The starting design is a 65-residue minibinder set against a thioredoxin family protein from Bacteroidota, which it meets through a long loop and its third helix.

Target sequence: MKNYLLLILTVAFTAFISCSQNKSSNEHGWINNYEKGLEIAKQENKHVFLFFTGSDWCPPCKKLHHDVLETPEFEQFAKDNLVLVLMDFPRKPENKLSAEQTKYNKSMSRKFAVRGFPTAVILDKDGKEINRWVGYRPTDLQSTLDKYRDAIK

Starting design: QDFDYDAFFEEMKKYLNDDDFEKLKDKIAKNFEENGPSMFMMEEEFDEFSDEEFELYIKLYEKYQ

Co-folded model of the target and the binder:
Amino acid sequence: MKNYLLLILTVAFTAFISCSQNKSSNEHGWINNYEKGLEIAKQENKHVFLFFTGSDWCPPCKKLHHDVLETPEFEQFAKDNLVLVLMDFPRKPENKLSAEQTKYNKSMSRKFAVRGFPTAVILDKDGKEINRWVGYRPTDLQSTLDKYRDAIK
Amino acid sequence: QDFDYDAFFEEMKKYLNDDDFEKLKDKIAKNFEENGPSMFMMEEEFDEFSDEEFELYIKLYEKYQ
């Protein structure tokens, strides 16, 4: 298992350096696999931000995404400190995930005992849950960011 | 700021017959009471909603949030 991680990182590292230099801060950095996210977090000494959402239907989810997750402030914080893992549950036909990804996302919601959306979970690089937030009540950006910053101190 | 539950349900009532309204109200009100308006139910909780009922709920939620 460690050999897979080293081999994957070695191959991905060479190609990733070439590609990652051109990514936009608004559309990049989210992955859809928690185990890979944890591997990256361990290698880069970061926390995991695990986000359960209904991206195309859930109003508080869309509000959190717009108010916080799309901001330059969150993007800079995440770049330095987090591996972003998205567990999405879309409903519109044009946004449907593969059957495999849908099943995986449902299994993750059970693993983490997710009761509803949005749910944000911060875990350390060893997979220990540090804190979680369920729902989103619009507040100022800085108070929301401070909760995330405090979780990784 | 605060979610106007009464206005939300009074407007929803206009679009549904009495039986359908009472079914949806019971489920939605239970979620509001247990979790408040800041958390939405898991996507499978909407399997009992018709597409029209689901879209109505989302539209009115967005109006009254």

In the binder's loop, S38 and F40 form backbone hydrogen bonds with target Y136 and F117, while M39 and M42 lie against target R115 and G116. Binder E43, F46 and F54 gather around target W57, and I58, Y61 and E62 of the third helix cover target P59. All structures and binding changes described here are computational predictions rather than experimental observations. Each trial modifies the parent sequence, meaning the best design up to that point.

## Trial 1: M41A/M42D

Two loop methionines are replaced: M41 only grazes target W57 and F117, whereas M42 rests along target V114 to F117. Modelling M41A/M42D suggests much better binding, and the variant becomes the parent sequence.

A41 takes over the site of M42 and forms a backbone hydrogen bond with target R115, leaving D42 without a stable partner. The bond to target Y136 passes from binder S38 to P37, and binder E34 and N35 engage target R115. The loop appears to slip by one residue into a better fit, although neither replacement can be credited alone.

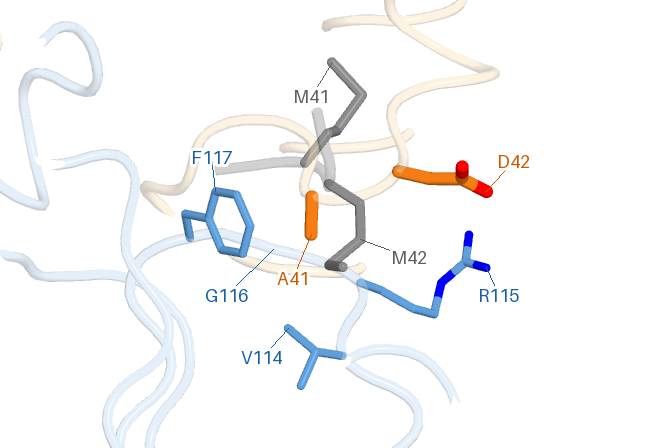
M41A/M42D beside target V114, R115, G116 and F117 (blue), with the old binder laid onto the new pose, old side chains gray and new ones orange. The close-ups each come from a single predicted structure, whose polar contacts are dashed; the text follows the consensus of the predictions, so the two can differ.

## Trial 2: A41L

Leucine replaces A41, which lies against target V114 to F117. The predicted effect on binding is unfavorable, so alanine stays.

L41 keeps the backbone bond and reaches target F89, but leaves G116, and binder E34 and N35 lose hold of target R115. The larger side chain probably prevents the loop from seating as closely.

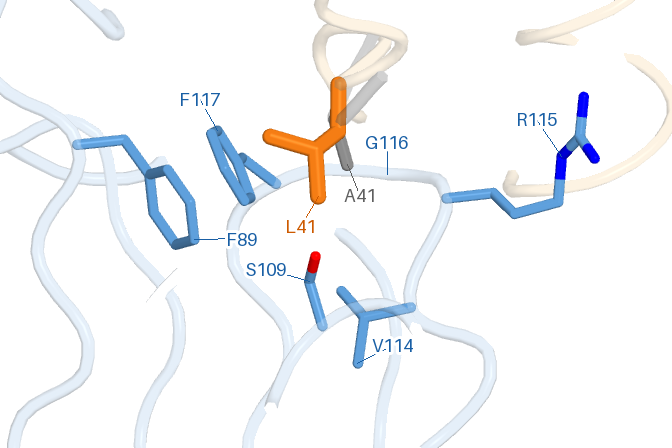
A41L among target F89, S109, V114, R115, G116 and F117.

## Trial 3: E43Q

Loop residue E43, salt-bridged to target K106, becomes glutamine. The variant is predicted to be strongly affinity-lowering and is discarded.

Q43 still touches K106 but cannot pair charges with it. Binder A41 also loses target V114, while a bridge from binder D51 to target R91 appears and one from binder E62 to target K62 disappears. The penalty may reflect this wider rearrangement more than the missing charge itself.

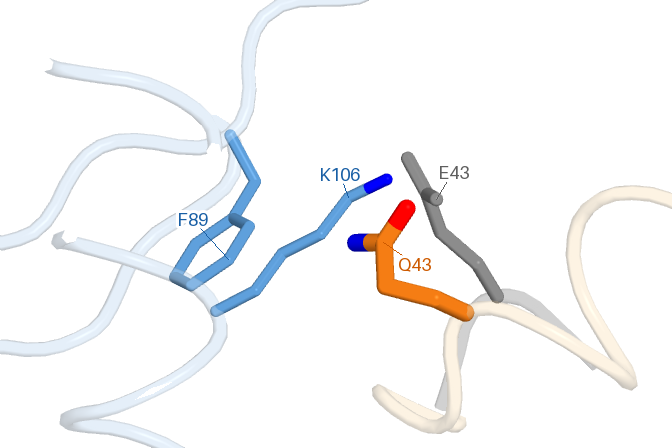
E43Q near target F89 and K106.

## Trial 4: N31H

In the second helix, histidine replaces N31, which lightly brushes target R115. The calculation suggests better binding, and N31H is carried forward.

H31 makes only marginal contact with target R115 and G116. Binder N35 loses its contact with R115, and binder E62 its bridge to target K62, so the contacts do not explain the gain.

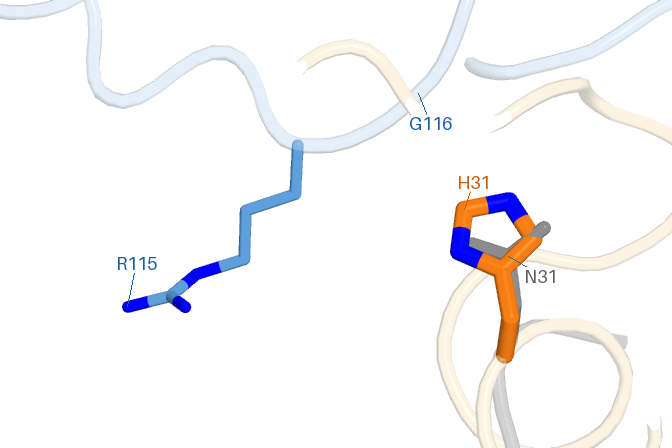
N31H beside target R115 and G116.

## Trial 5: F46W/E62I

This trial enlarges loop residue F46, which leans on target W57, and removes the charge of helix residue E62, which rests on target P59. The computed effect on binding is strongly unfavorable, and neither replacement is kept.

The variant cannot be placed reliably on the target. Crowding near W57 and loss of the glutamate are both plausible causes, which this trial cannot separate.

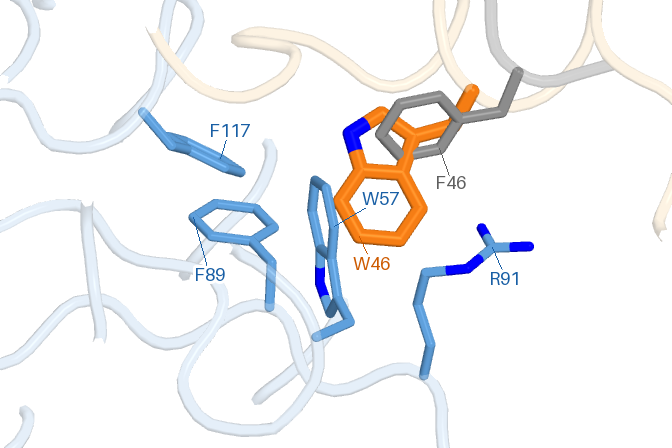
F46W near target W57, F89, R91 and F117, with the variant laid onto the earlier design's pose.

## Trial 6: Q65E

The binder's terminal Q65, in contact with target P59, becomes glutamate. Q65E is modelled as affinity-lowering and is dropped.

E65 merely skims target P59, P60 and K63. A carboxylate is costlier to remove from water than an amide, which may make it a poorer cover for the nonpolar proline ring.

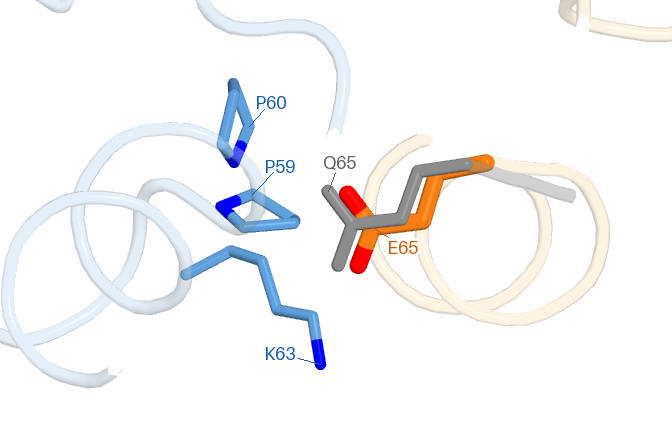
Q65E near target P59, P60 and K63.

## Trial 7: Y61W

Tryptophan replaces Y61, whose ring lies on target P59 and P60. Modelling suggests poorer binding, so tyrosine remains.

W61 touches the same prolines, and binder E62 regains its bridge to target K62, so no lost contact accounts for the result. Aromatic rings generally suit proline, but the larger indole may fit this pair less well.

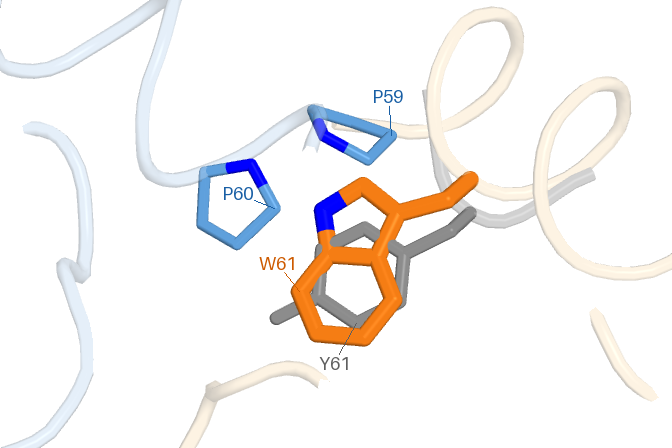
Y61W against target P59 and P60.

## Trial 8: A41L/Y61F

Binder A41, against target V114 to F117, becomes leucine, while Y61, on target P59 and P60, loses its hydroxyl. The predicted effect on binding is strongly unfavorable, and the pair is rejected.

No dependable bound arrangement emerges. A41L is unfavorable alone in trial 2 and probably contributes, but the share of Y61F is unknown.

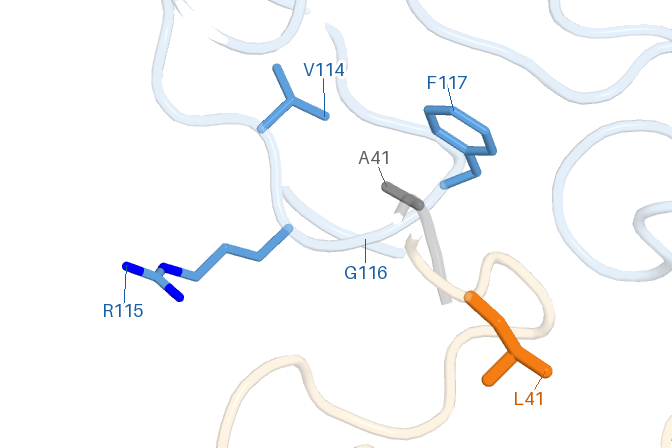
A41L beside target V114, R115, G116 and F117, with the variant superposed on the earlier design's pose.

## Trial 9: E62F

Binder E62, resting on target P59, becomes phenylalanine. The variant is expected to lower affinity sharply and is set aside.

Its position on the target is too uncertain to assign contacts. Despite the neighbouring proline, this site apparently does not welcome a bulky hydrophobe, which also casts suspicion on E62I in trial 5.

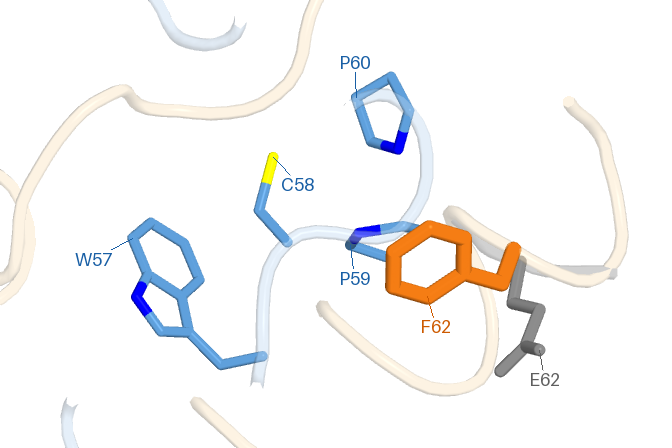
E62F near target W57, C58, P59 and P60, with the variant laid onto the earlier design's pose.

## Trial 10: Q1E/M39K

Binder Q1, which grazes target R137 and P138, becomes glutamate, and M39 becomes lysine. In the parent sequence, M39 nestles among target W57, C58, P59 and P60 and forms a backbone hydrogen bond with F117. The calculation points to much poorer binding, and both replacements are discarded.

The complex is no longer reliably defined. Placing a charge in the nonpolar site of M39 is the likelier cause, although neither replacement is tested alone.

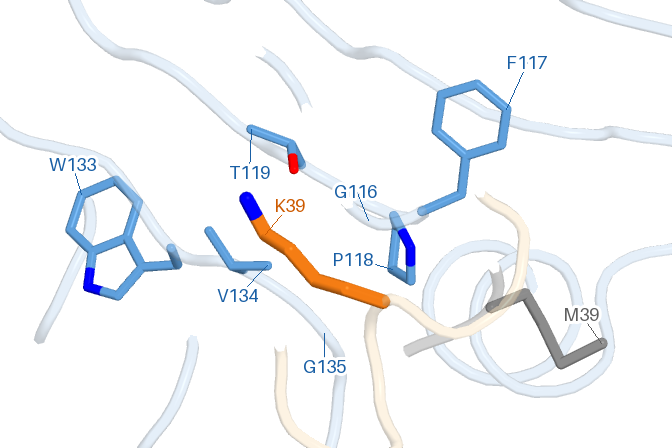
M39K near target G116 to T119 and W133 to G135, with the variant superposed on the earlier design's pose.

## Trial 11: E62K

Lysine reverses the charge of binder E62, on target P59. The computed effect on binding is strongly unfavorable, so glutamate stays.

Again there is no trustworthy placement. Repulsion from target K62 is possible, but uncharged phenylalanine also fares badly, suggesting a need for glutamate itself even without a persistent salt bridge.

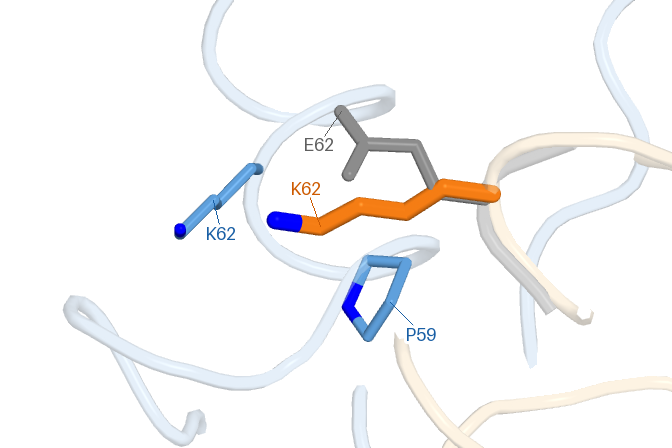
Binder E62K near target P59 and K62, with the variant laid onto the earlier design's pose.

## Trial 12: F40P

Proline replaces loop residue F40, by now only loosely in touch with target W57, R115 and F117. F40P is predicted to enhance affinity and joins the parent sequence.

P40 makes the same faint contacts, and binder E43 loses its bridge to target K106. With no new contact to explain the gain, one inference is that proline stiffens the backbone between the hydrogen-bonded M39 and A41.

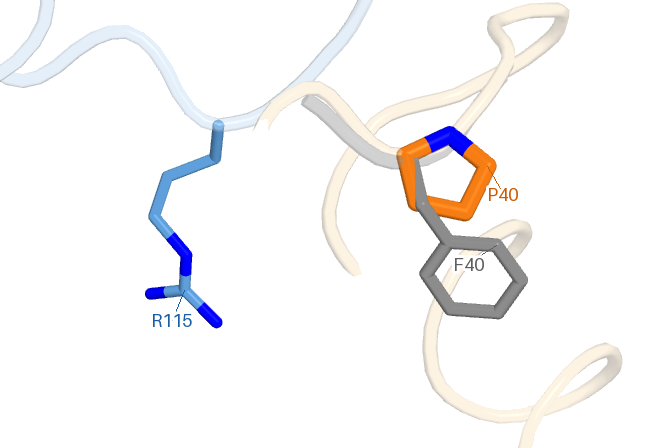
F40P beside target R115.

## Trial 13: E45D

Loop residue E45, salt-bridged to target R115, is shortened to aspartate. Modelling suggests essentially unchanged binding, and the parent sequence stands.

D45 keeps the bridge, while binder E34 loses its own to R115 and binder S38 gains contact with target F117. Either acid seems adequate here.

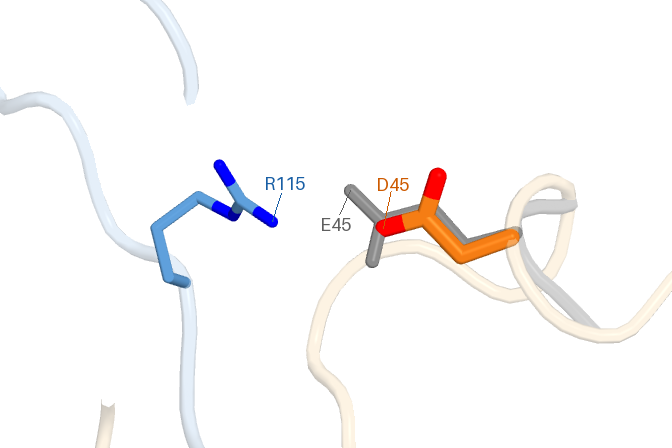
E45D beside target R115.

## Trial 14: D47E

Loop residue D47, which has no lasting contact with the target, is lengthened to glutamate. The predicted effect on binding is about null, and it is not adopted.

E47 likewise finds no partner, as might be expected of a conservative change outside the interface.

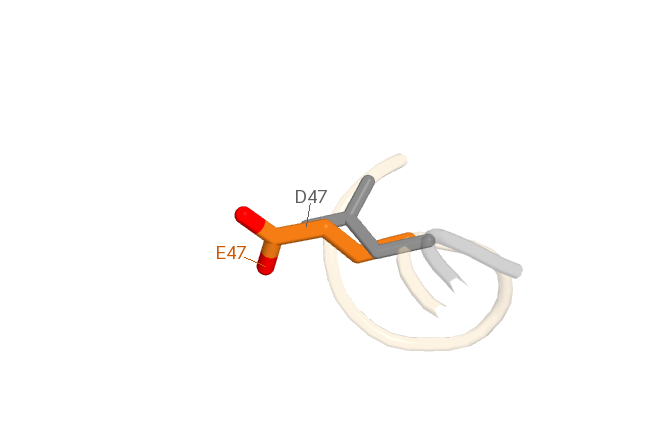
D47E, with no target residue close enough to be drawn.

## Trial 15: E33K

Lysine replaces E33, a second-helix residue without a stable target contact. The variant is modelled as roughly affinity-preserving and is not carried forward.

K33 also stays clear of the target, which probably explains why this charge reversal is tolerated.

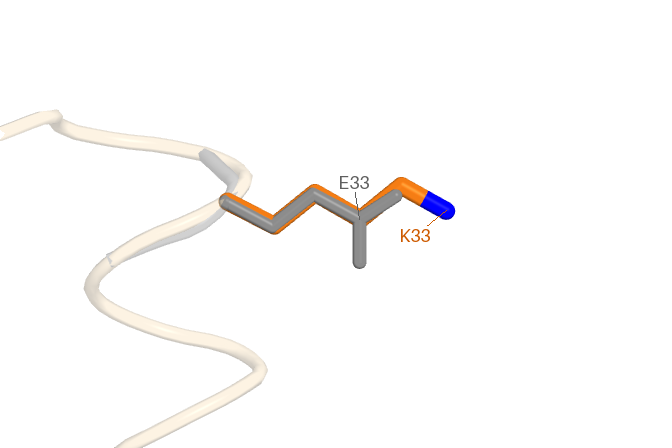
E33K, with no target residue near enough to appear.

## Trial 16: F54L

In the third helix, leucine replaces F54, which lies against target W57 and R91. The calculation suggests little change in binding, and phenylalanine is retained.

L54 scarcely reaches R91, but binder F46 now contacts both W57 and R91, while binder P37 loses its packing and backbone bond with target Y136. F46 may compensate for the missing ring.

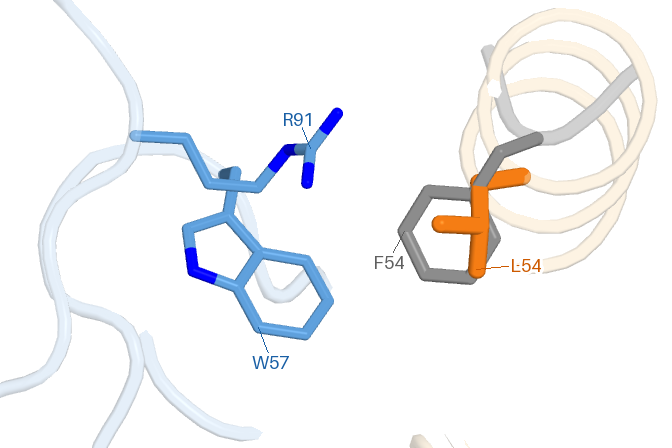
F54L near target W57 and R91.

## Trial 17: E43I

Binder E43, now salt-bridged to target R91, becomes isoleucine. The computed effect on binding is approximately neutral, leaving the parent sequence unchanged.

I43 settles against target W57, perhaps trading the ion pair for nonpolar contact. Charge is thus apparently dispensable here, and the contrast with E43Q may arise from this packing or from the different parent sequence.

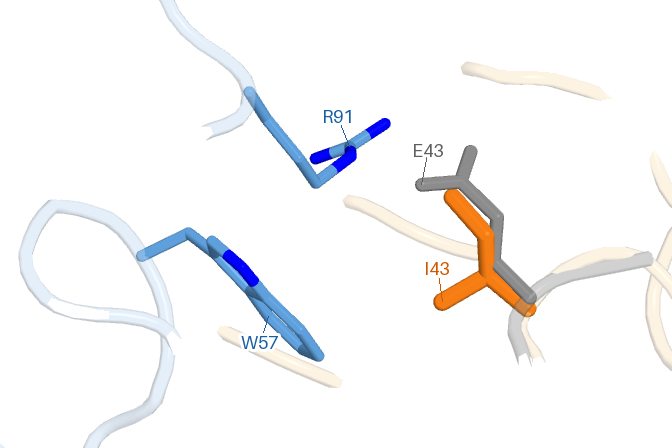
E43I near target W57 and R91.

## The final design and the preferences of the target

The best design is that of trial 12, carrying N31H/F40P/M41A/M42D. It is predicted to bind far better than the starting design, and its interface is modelled with confidence.

Final design: QDFDYDAFFEEMKKYLNDDDFEKLKDKIAKHFEENGPSMPADEEEFDEFSDEEFELYIKLYEKYQ

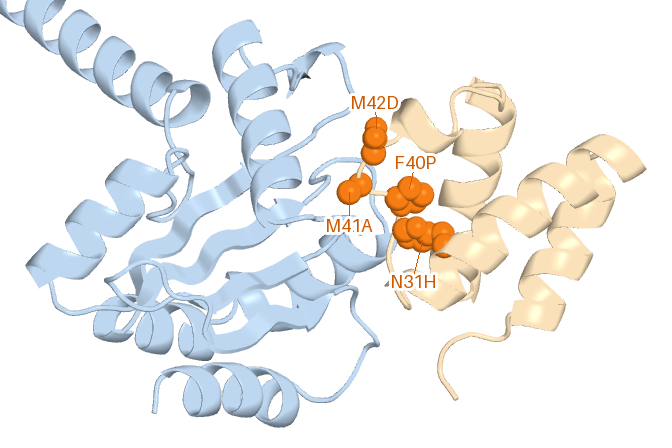
The final complex, with the target pale blue, the binder pale orange and side chains that differ from the start as orange spheres.

The predictions favor a loop whose backbone bonds through P37, M39 and A41 to target Y136, F117 and R115, respectively. The preferred side chains are a nonpolar methionine at 39, a rigid proline at 40 and a small alanine at 41, with histidine at 31 helping for unclear reasons. Binder I58, Y61, E62 and Q65 cover target P59, with tyrosine, glutamate and glutamine favored over the alternatives tried. Around this core, binder acids meet target arginines: E34 and E45 pair with R115, and E43 and E55 with R91.

The replacements tried at binder positions 33, 45, 47 and 54 are tolerated, as is isoleucine at 43. The predictions argue against extra bulk at 41 or 61, glutamine at 43, an acid at 65, loss of the glutamate at 62 and, less certainly, a charge at 39.